Q: The target is a thioredoxin family protein from Clostridium, with this sequence: MNNESLEEILHSIKDNKLSLILASTKNCGVCTSIEPRVEYLVNKYPNINYKHIFIDSMIKASGEFTIFTVPTIIMFAQGKEVHRESRFIDFENLEFEISRWYDYLFN

The starting design is a 78-residue minibinder: HHHHSRRGRRRRQEILEELRERQEELLQLRKRIVEELGEAIAEEGPGSERAQRLREEAEAANALMRENVERFFREAAQ

Predicted complex (target, then binder):
Amino acid sequence: MNNESLEEILHSIKDNKLSLILASTKNCGVCTSIEPRVEYLVNKYPNINYKHIFIDSMIKASGEFTIFTVPTIIMFAQGKEVHRESRFIDFENLEFEISRWYDYLFN
Amino acid sequence: HHHHSRRGRRRRQEILEELRERQEELLQLRKRIVEELGEAIAEEGPGSERAQRLREEAEAANALMRENVERFFREAAQ
Repeated sequence: MNNESLEEILHSIKDNKLSLILASTKNCGVCTSIEPRVEYLVNKYPNINYKHIFIDSMIKASGEFTIFTVPTIIMFAQGKEVHRESRFIDFENLEFEISRWYDYLFN
Repeated sequence: HHHHSRRGRRRRQEILEELRERQEELLQLRKRIVEELGEAIAEEGPGSERAQRLREEAEAANALMRENVERFFREAAQ
């Protein structure tokens, strides 16, 4: 669970080569069920800046990141959004996107 | 023959930078669409035809952003 402010999260996205945001709400069962799988995937890539945010506690994040539904995963490369998935996360595609961006940015 | 290789590398880097700039442009476009969507929801409700059209436009912008990333990796693999 992330206690950072929206401004701190935005700065971290600019400060890191690759960032991944998982957006959820506290009463979302699908979000809760997929969270461990997202963390397992991200932990395979030690230099990813991973943030899990709860938009019901951080309302301005939904506007800033253009989040309509949860769960939403957003990837940023060099501070720019390059990938997003909402509702039904395709973990094979997500891992493909993480892998190719990670390889480009860090190898 | 060596000049072609160096010119090709420089040309590729210019294209990659243009694609990064295009991504930012598409993000700003989607941001404007989402601002209009917020207004439509406030004025007409989340199920209105205007809100539905704006959601579709935001998804179209997402598709263009995904296509642009595909172009980026195709160019980077050259």

A: Every structure and binding outcome discussed here comes from computation rather than experiment.

Q: In the first round, what's the verdict on V69F in the binder?

A: Unfavourable, with weaker predicted binding. The edit puts a bulky aromatic ring on helix 2. Neither the start nor the variant has a reliable placement on the target, so contacts can't explain the drop. The start remains the template, the best design so far, on which each edit is made.

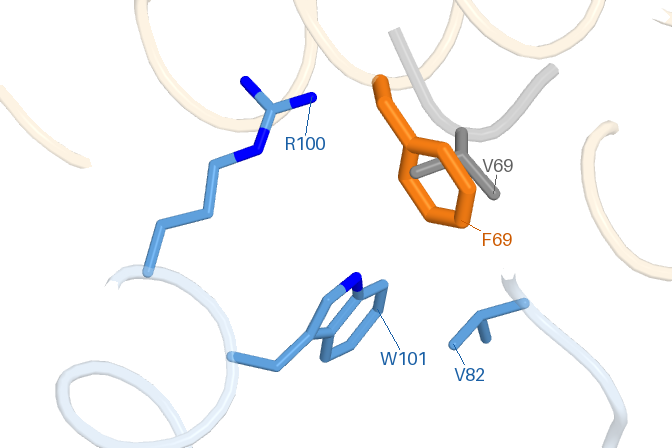
V69F near target V82, R100 and W101, with the old side chain in gray, the new one in orange and the target's residues in blue. Here and below, any dashes link polar atoms that lie close in one sampled model; the discussion ignores those that don't recur across predictions.

Q: Does E70Y compromise recognition of the target?

A: Yes, predicted recognition is compromised. An acid on helix 2 becomes a neutral aromatic, but the binder's position is uncertain with either, leaving the cause open.

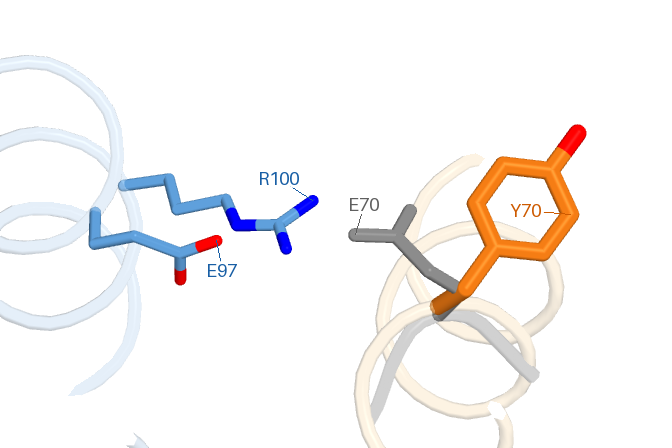
E70Y beside target E97 and R100.

Q: Does F73D make this a better or a worse binder?

A: A worse binder, as modelled. Helix 2 trades a hydrophobic ring for a short acid that generally suits helices poorly, though there are no trustworthy contacts to interpret.

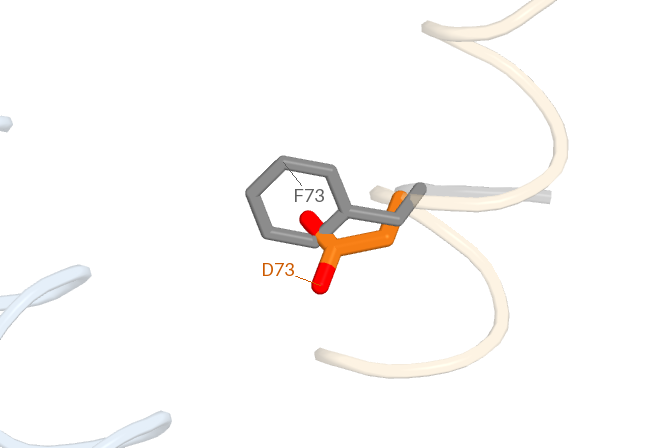
F73D, with the old binder overlaid on the new pose and no target residue near enough to draw.

Q: What's the verdict on F72R?

A: Unfavourable: computed binding weakens. A flexible, positive side chain replaces another helix 2 ring. Neither version docks convincingly, so the reason is unclear, and the template stands.

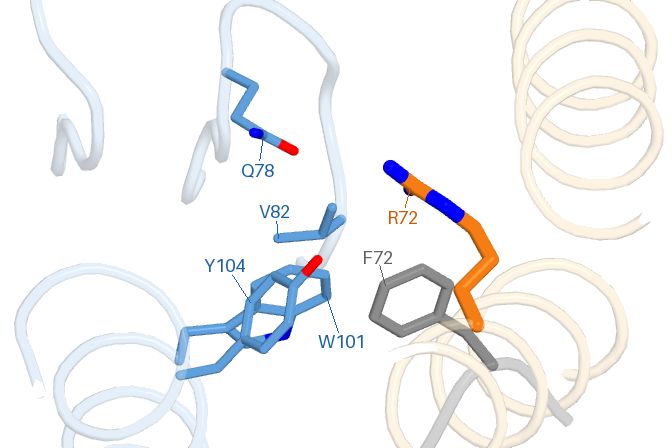
F72R among target Q78, V82, W101 and Y104.

Q: Does E75V compromise recognition?

A: No, predicted recognition improves, and this variant becomes the template. The binder now has a credible placement, yet its V75, on helix 2, makes no consistent contact with the target. The benefit may be indirect, perhaps through removing a charge or changing how the helices settle.

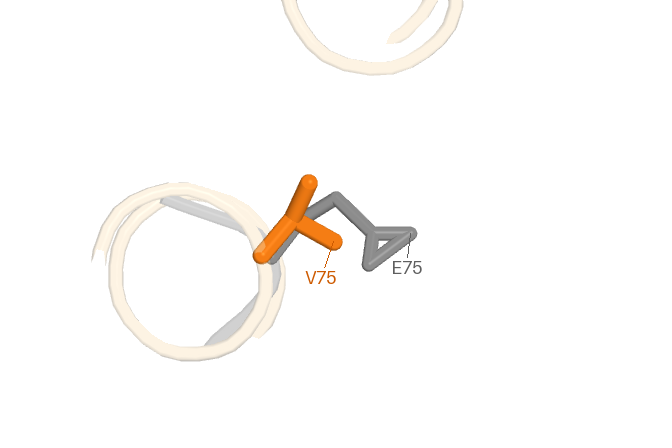
E75V, with no target residue close enough to show.

Q: Is the binder better or worse with L27K?

A: Far worse, by prediction. On helix 1, L27 only grazes target E81. Lysine might seem a natural partner for that acid, but the variant no longer has a dependable placement. Positive charge alone apparently isn't enough here, and the edit is dropped.

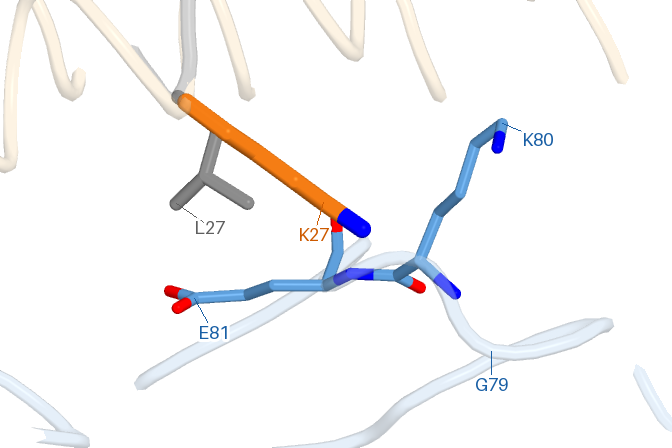
L27K overlaid on the earlier design's pose, near target G79, K80 and E81.

Q: What's the verdict on E70M?

A: Strongly unfavourable, with much weaker predicted binding. The template's E70 forms a salt bridge with target R100, while also lying near the like-charged target E97. Methionine can't form that bridge, and the whole docking becomes uncertain. The lost charge pair may matter in this template, which keeps E70.

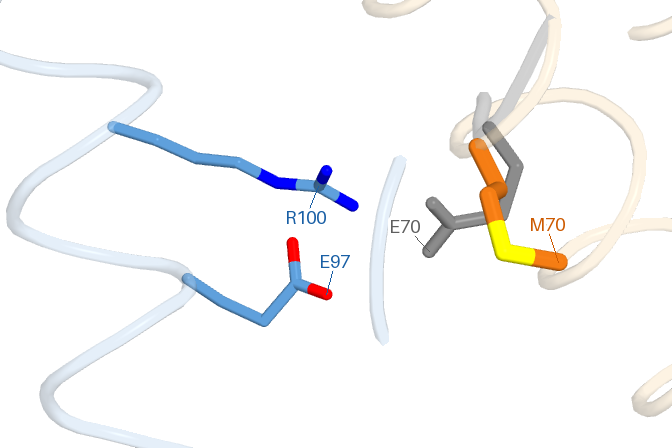
E70M with target E97 and R100.

Q: Does F72M compromise recognition of the target?

A: Yes, modelled recognition suffers. The binder's F72 rests against target W101 and Y104, whereas methionine only brushes W101. A broad ring probably fits these aromatic neighbours better than a thin, flexible chain, even a hydrophobic one. F72 stays.

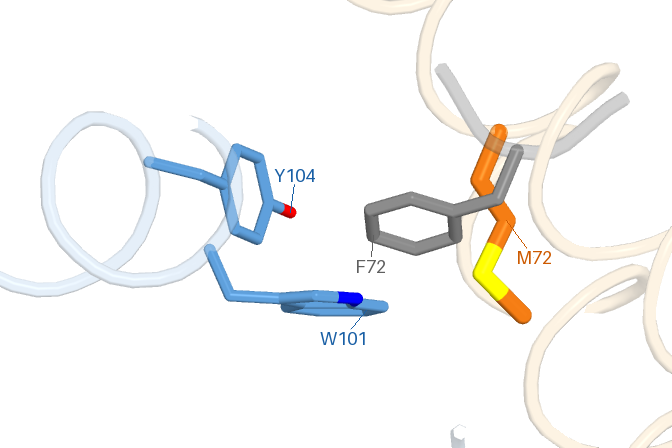
F72M next to target W101 and Y104.

Q: Does L27R give a better or a worse binder?

A: A far better one in the predictions, and it becomes the template. Where leucine hardly reaches target E81, arginine lies against it, forms a salt bridge with target E64 and hydrogen-bonds to the E64 backbone. Helix 1 also gains packing elsewhere: R20 against target Q78, and Q23 and E24 against target K80. Since lysine fares so badly with the same charge, the likely advantage is arginine's longer reach and flat guanidinium group, which can donate several hydrogen bonds at once.

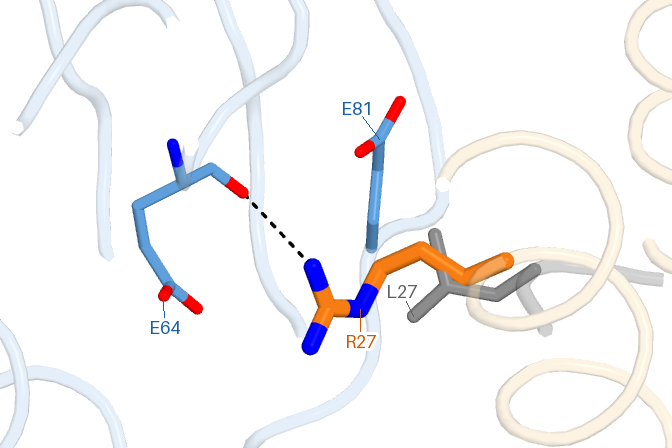
L27R with target E64 and E81.

Q: What's the verdict on R20L in the next round?

A: Favourable: predicted binding improves, and the edit joins E75V and L27R in the template. On helix 1, R20 touches and hydrogen-bonds to target Q78; leucine instead nestles against target K80 and W101. Binder L16 gains contact with target Y104, while binder Q23 loses its packing against K80. The gain could come from the new nonpolar contacts or from removing a positive charge near K80.

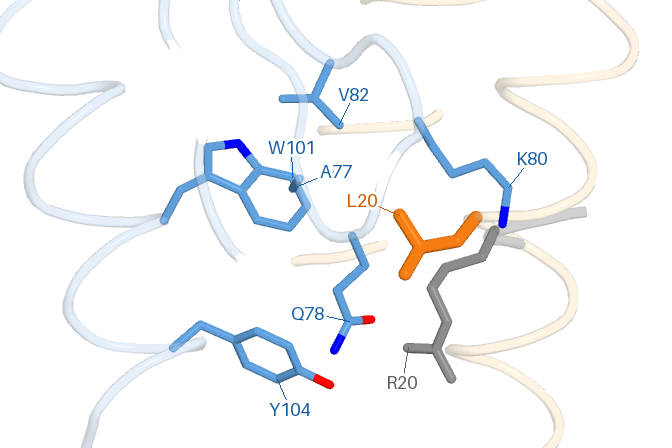
R20L amid target Q78, K80, W101 and Y104.

Q: Does N62Q compromise recognition?

A: No, computed recognition is essentially unaffected. N62, on helix 2, just skims target R84, and the longer glutamine leans against it. The closer contact brings no clear benefit, so the template keeps asparagine.

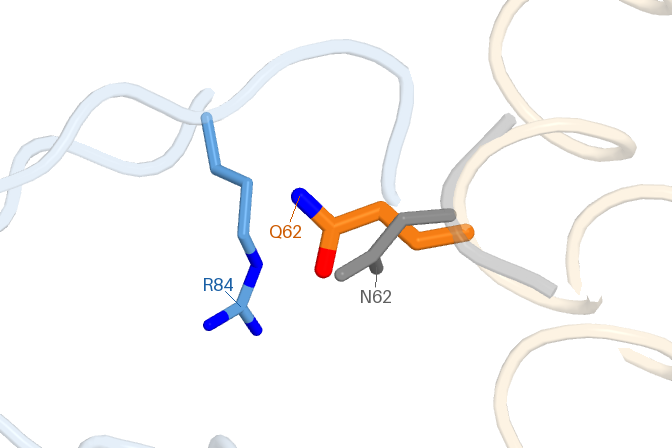
N62Q beside target R84.

Q: Better or worse with N62S?

A: Neither; it is predicted to stay comparable. The short serine has no lasting contact with target R84 or anything else on the target, while binder K31 gains packing against target E64 and T66. With longer and shorter side chains ranking alike, position 62 seems to contribute little. The template is unchanged.

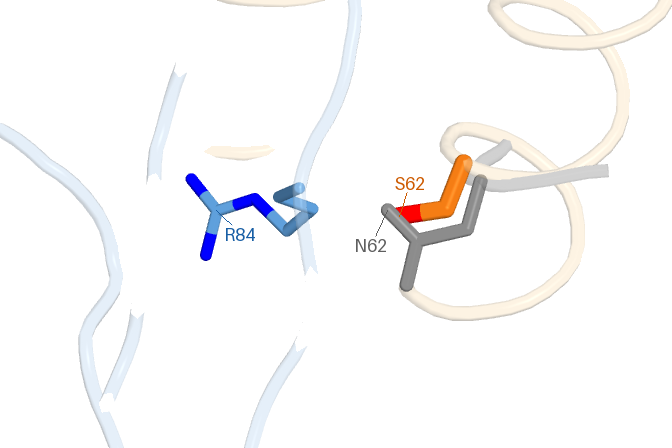
N62S with target R84.

Q: What's the verdict on F73P?

A: Very unfavourable, with far weaker binding expected. The binder's F73 lies against target R100 and W101, and proline retains only R100. Other losses follow: binder E21's salt bridge to target K80, R27's packing against target E81, and V69's against W101. New contacts from binder L16 to W101 and K31 to target E64 don't compensate. Proline lacks both the aromatic ring and a backbone hydrogen-bond donor, so it probably distorts helix 2 and shifts the interface. F73 stays.

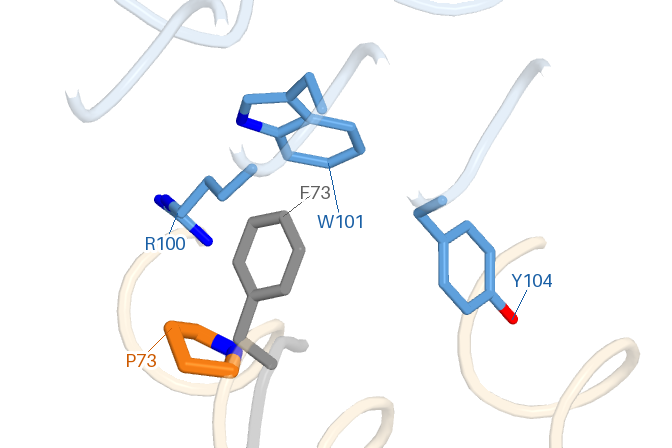
F73P near target R100, W101 and Y104.

Q: Does E70V compromise recognition of the target?

A: No, predicted recognition is about the same, and the template keeps E70. Valine makes no persistent target contact, giving up both the salt bridge to target R100 and the repulsion from target E97, which may roughly cancel. The bridge therefore looks dispensable here, and its loss alone is a doubtful explanation for E70M. That edit sits on an earlier template, so either the side chain or the background could account for the difference.

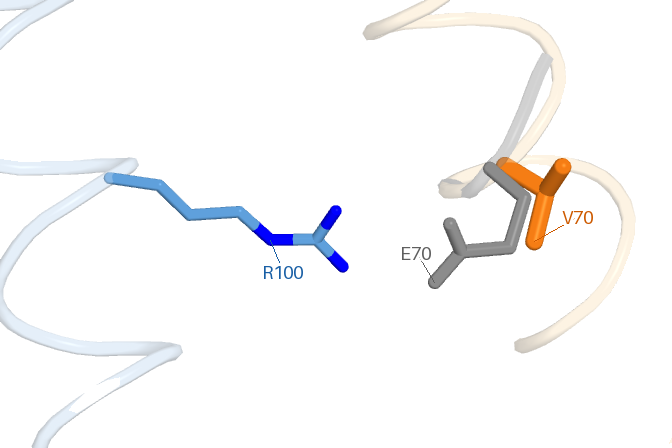
E70V beside target R100.

Q: Does L20G make the binder better or worse?

A: Neither; modelled binding stays comparable, and L20 is retained. Glycine loses target W101 and scarcely meets target K80. Binder L16's contact with target Y104 and E21's salt bridge with K80 also go. In exchange, binder Q23 settles against K80, R30 hydrogen-bonds to target T66, and K31 packs against T66. These may compensate, or the benefit of R20L may owe more to removing arginine than to adding leucine.

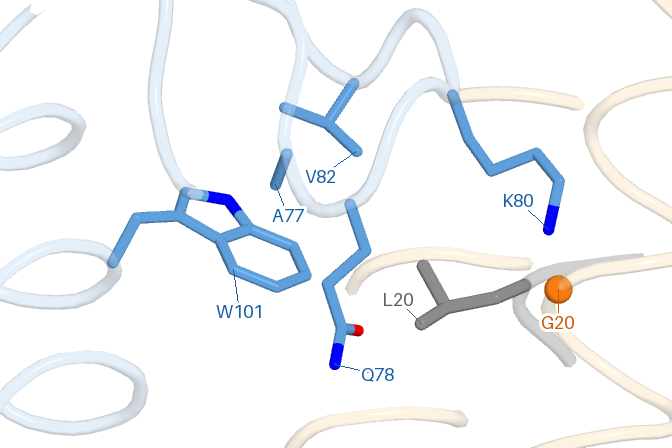
L20G among target Q78, K80, V82 and W101.

Q: What's the verdict on A76N?

A: Neutral, with predicted binding about unchanged. Near the end of helix 2, alanine and asparagine both sit against target Y104, suggesting room for a somewhat larger, polar group. The template keeps alanine.

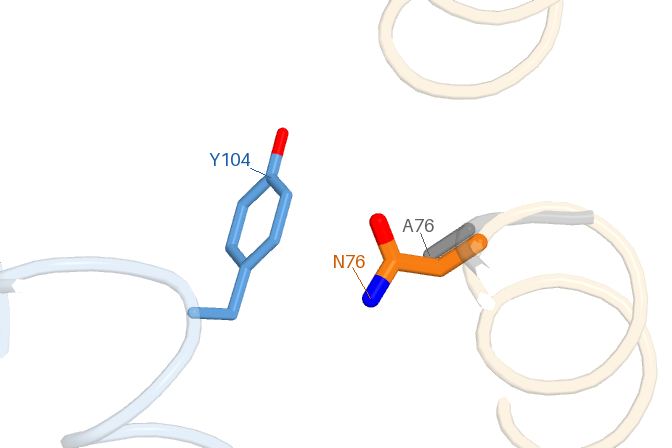
A76N next to target Y104.

Q: Which design ranks best overall?

A: The template carrying R20L, L27R and E75V. It has a confidently modelled interface and is predicted to bind far better than the start.

Its sequence is: HHHHSRRGRRRRQEILEELLERQEELRQLRKRIVEELGEAIAEEGPGSERAQRLREEAEAANALMRENVERFFRVAAQ

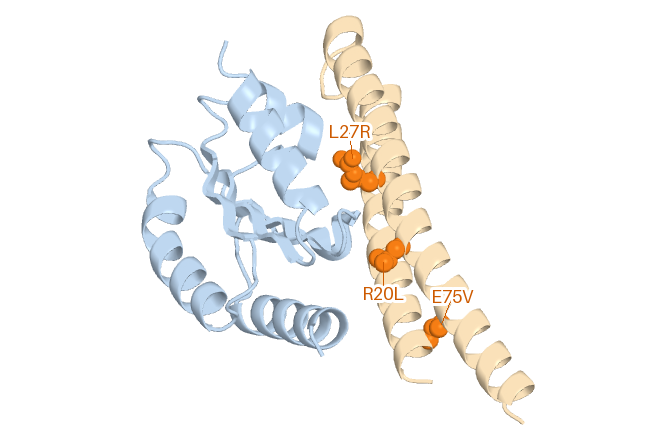
The whole final complex, with the target in pale blue, the binder in pale orange and the side chains changed by R20L, L27R and E75V as orange spheres.

Q: What does this target want from a binder?

A: The predictions favour a binder that engages an acidic patch and an aromatic one. At target E64 and E81, they favour arginine at binder position 27. In the best design it is supported by salt bridges from binder K31 to E64, R30 to E81, and E21 to nearby target K80.

Around target W101 and Y104, they favour keeping phenylalanine at binder positions 72 and 73. Binder L16, L20, V69 and A76 add nonpolar contact there, although position 20 tolerates glycine and position 76 asparagine. Valine is preferred to glutamate at 75, for reasons the contacts don't reveal. Position 62 accepts glutamine or serine, and 70 accepts valine in the best design.

The predictions argue against lysine at 27, arginine at 20, methionine at 72 and proline at 73. V69F, E70Y, E70M, F72R and F73D also rank lower on their early templates, though without reliable structures to show why.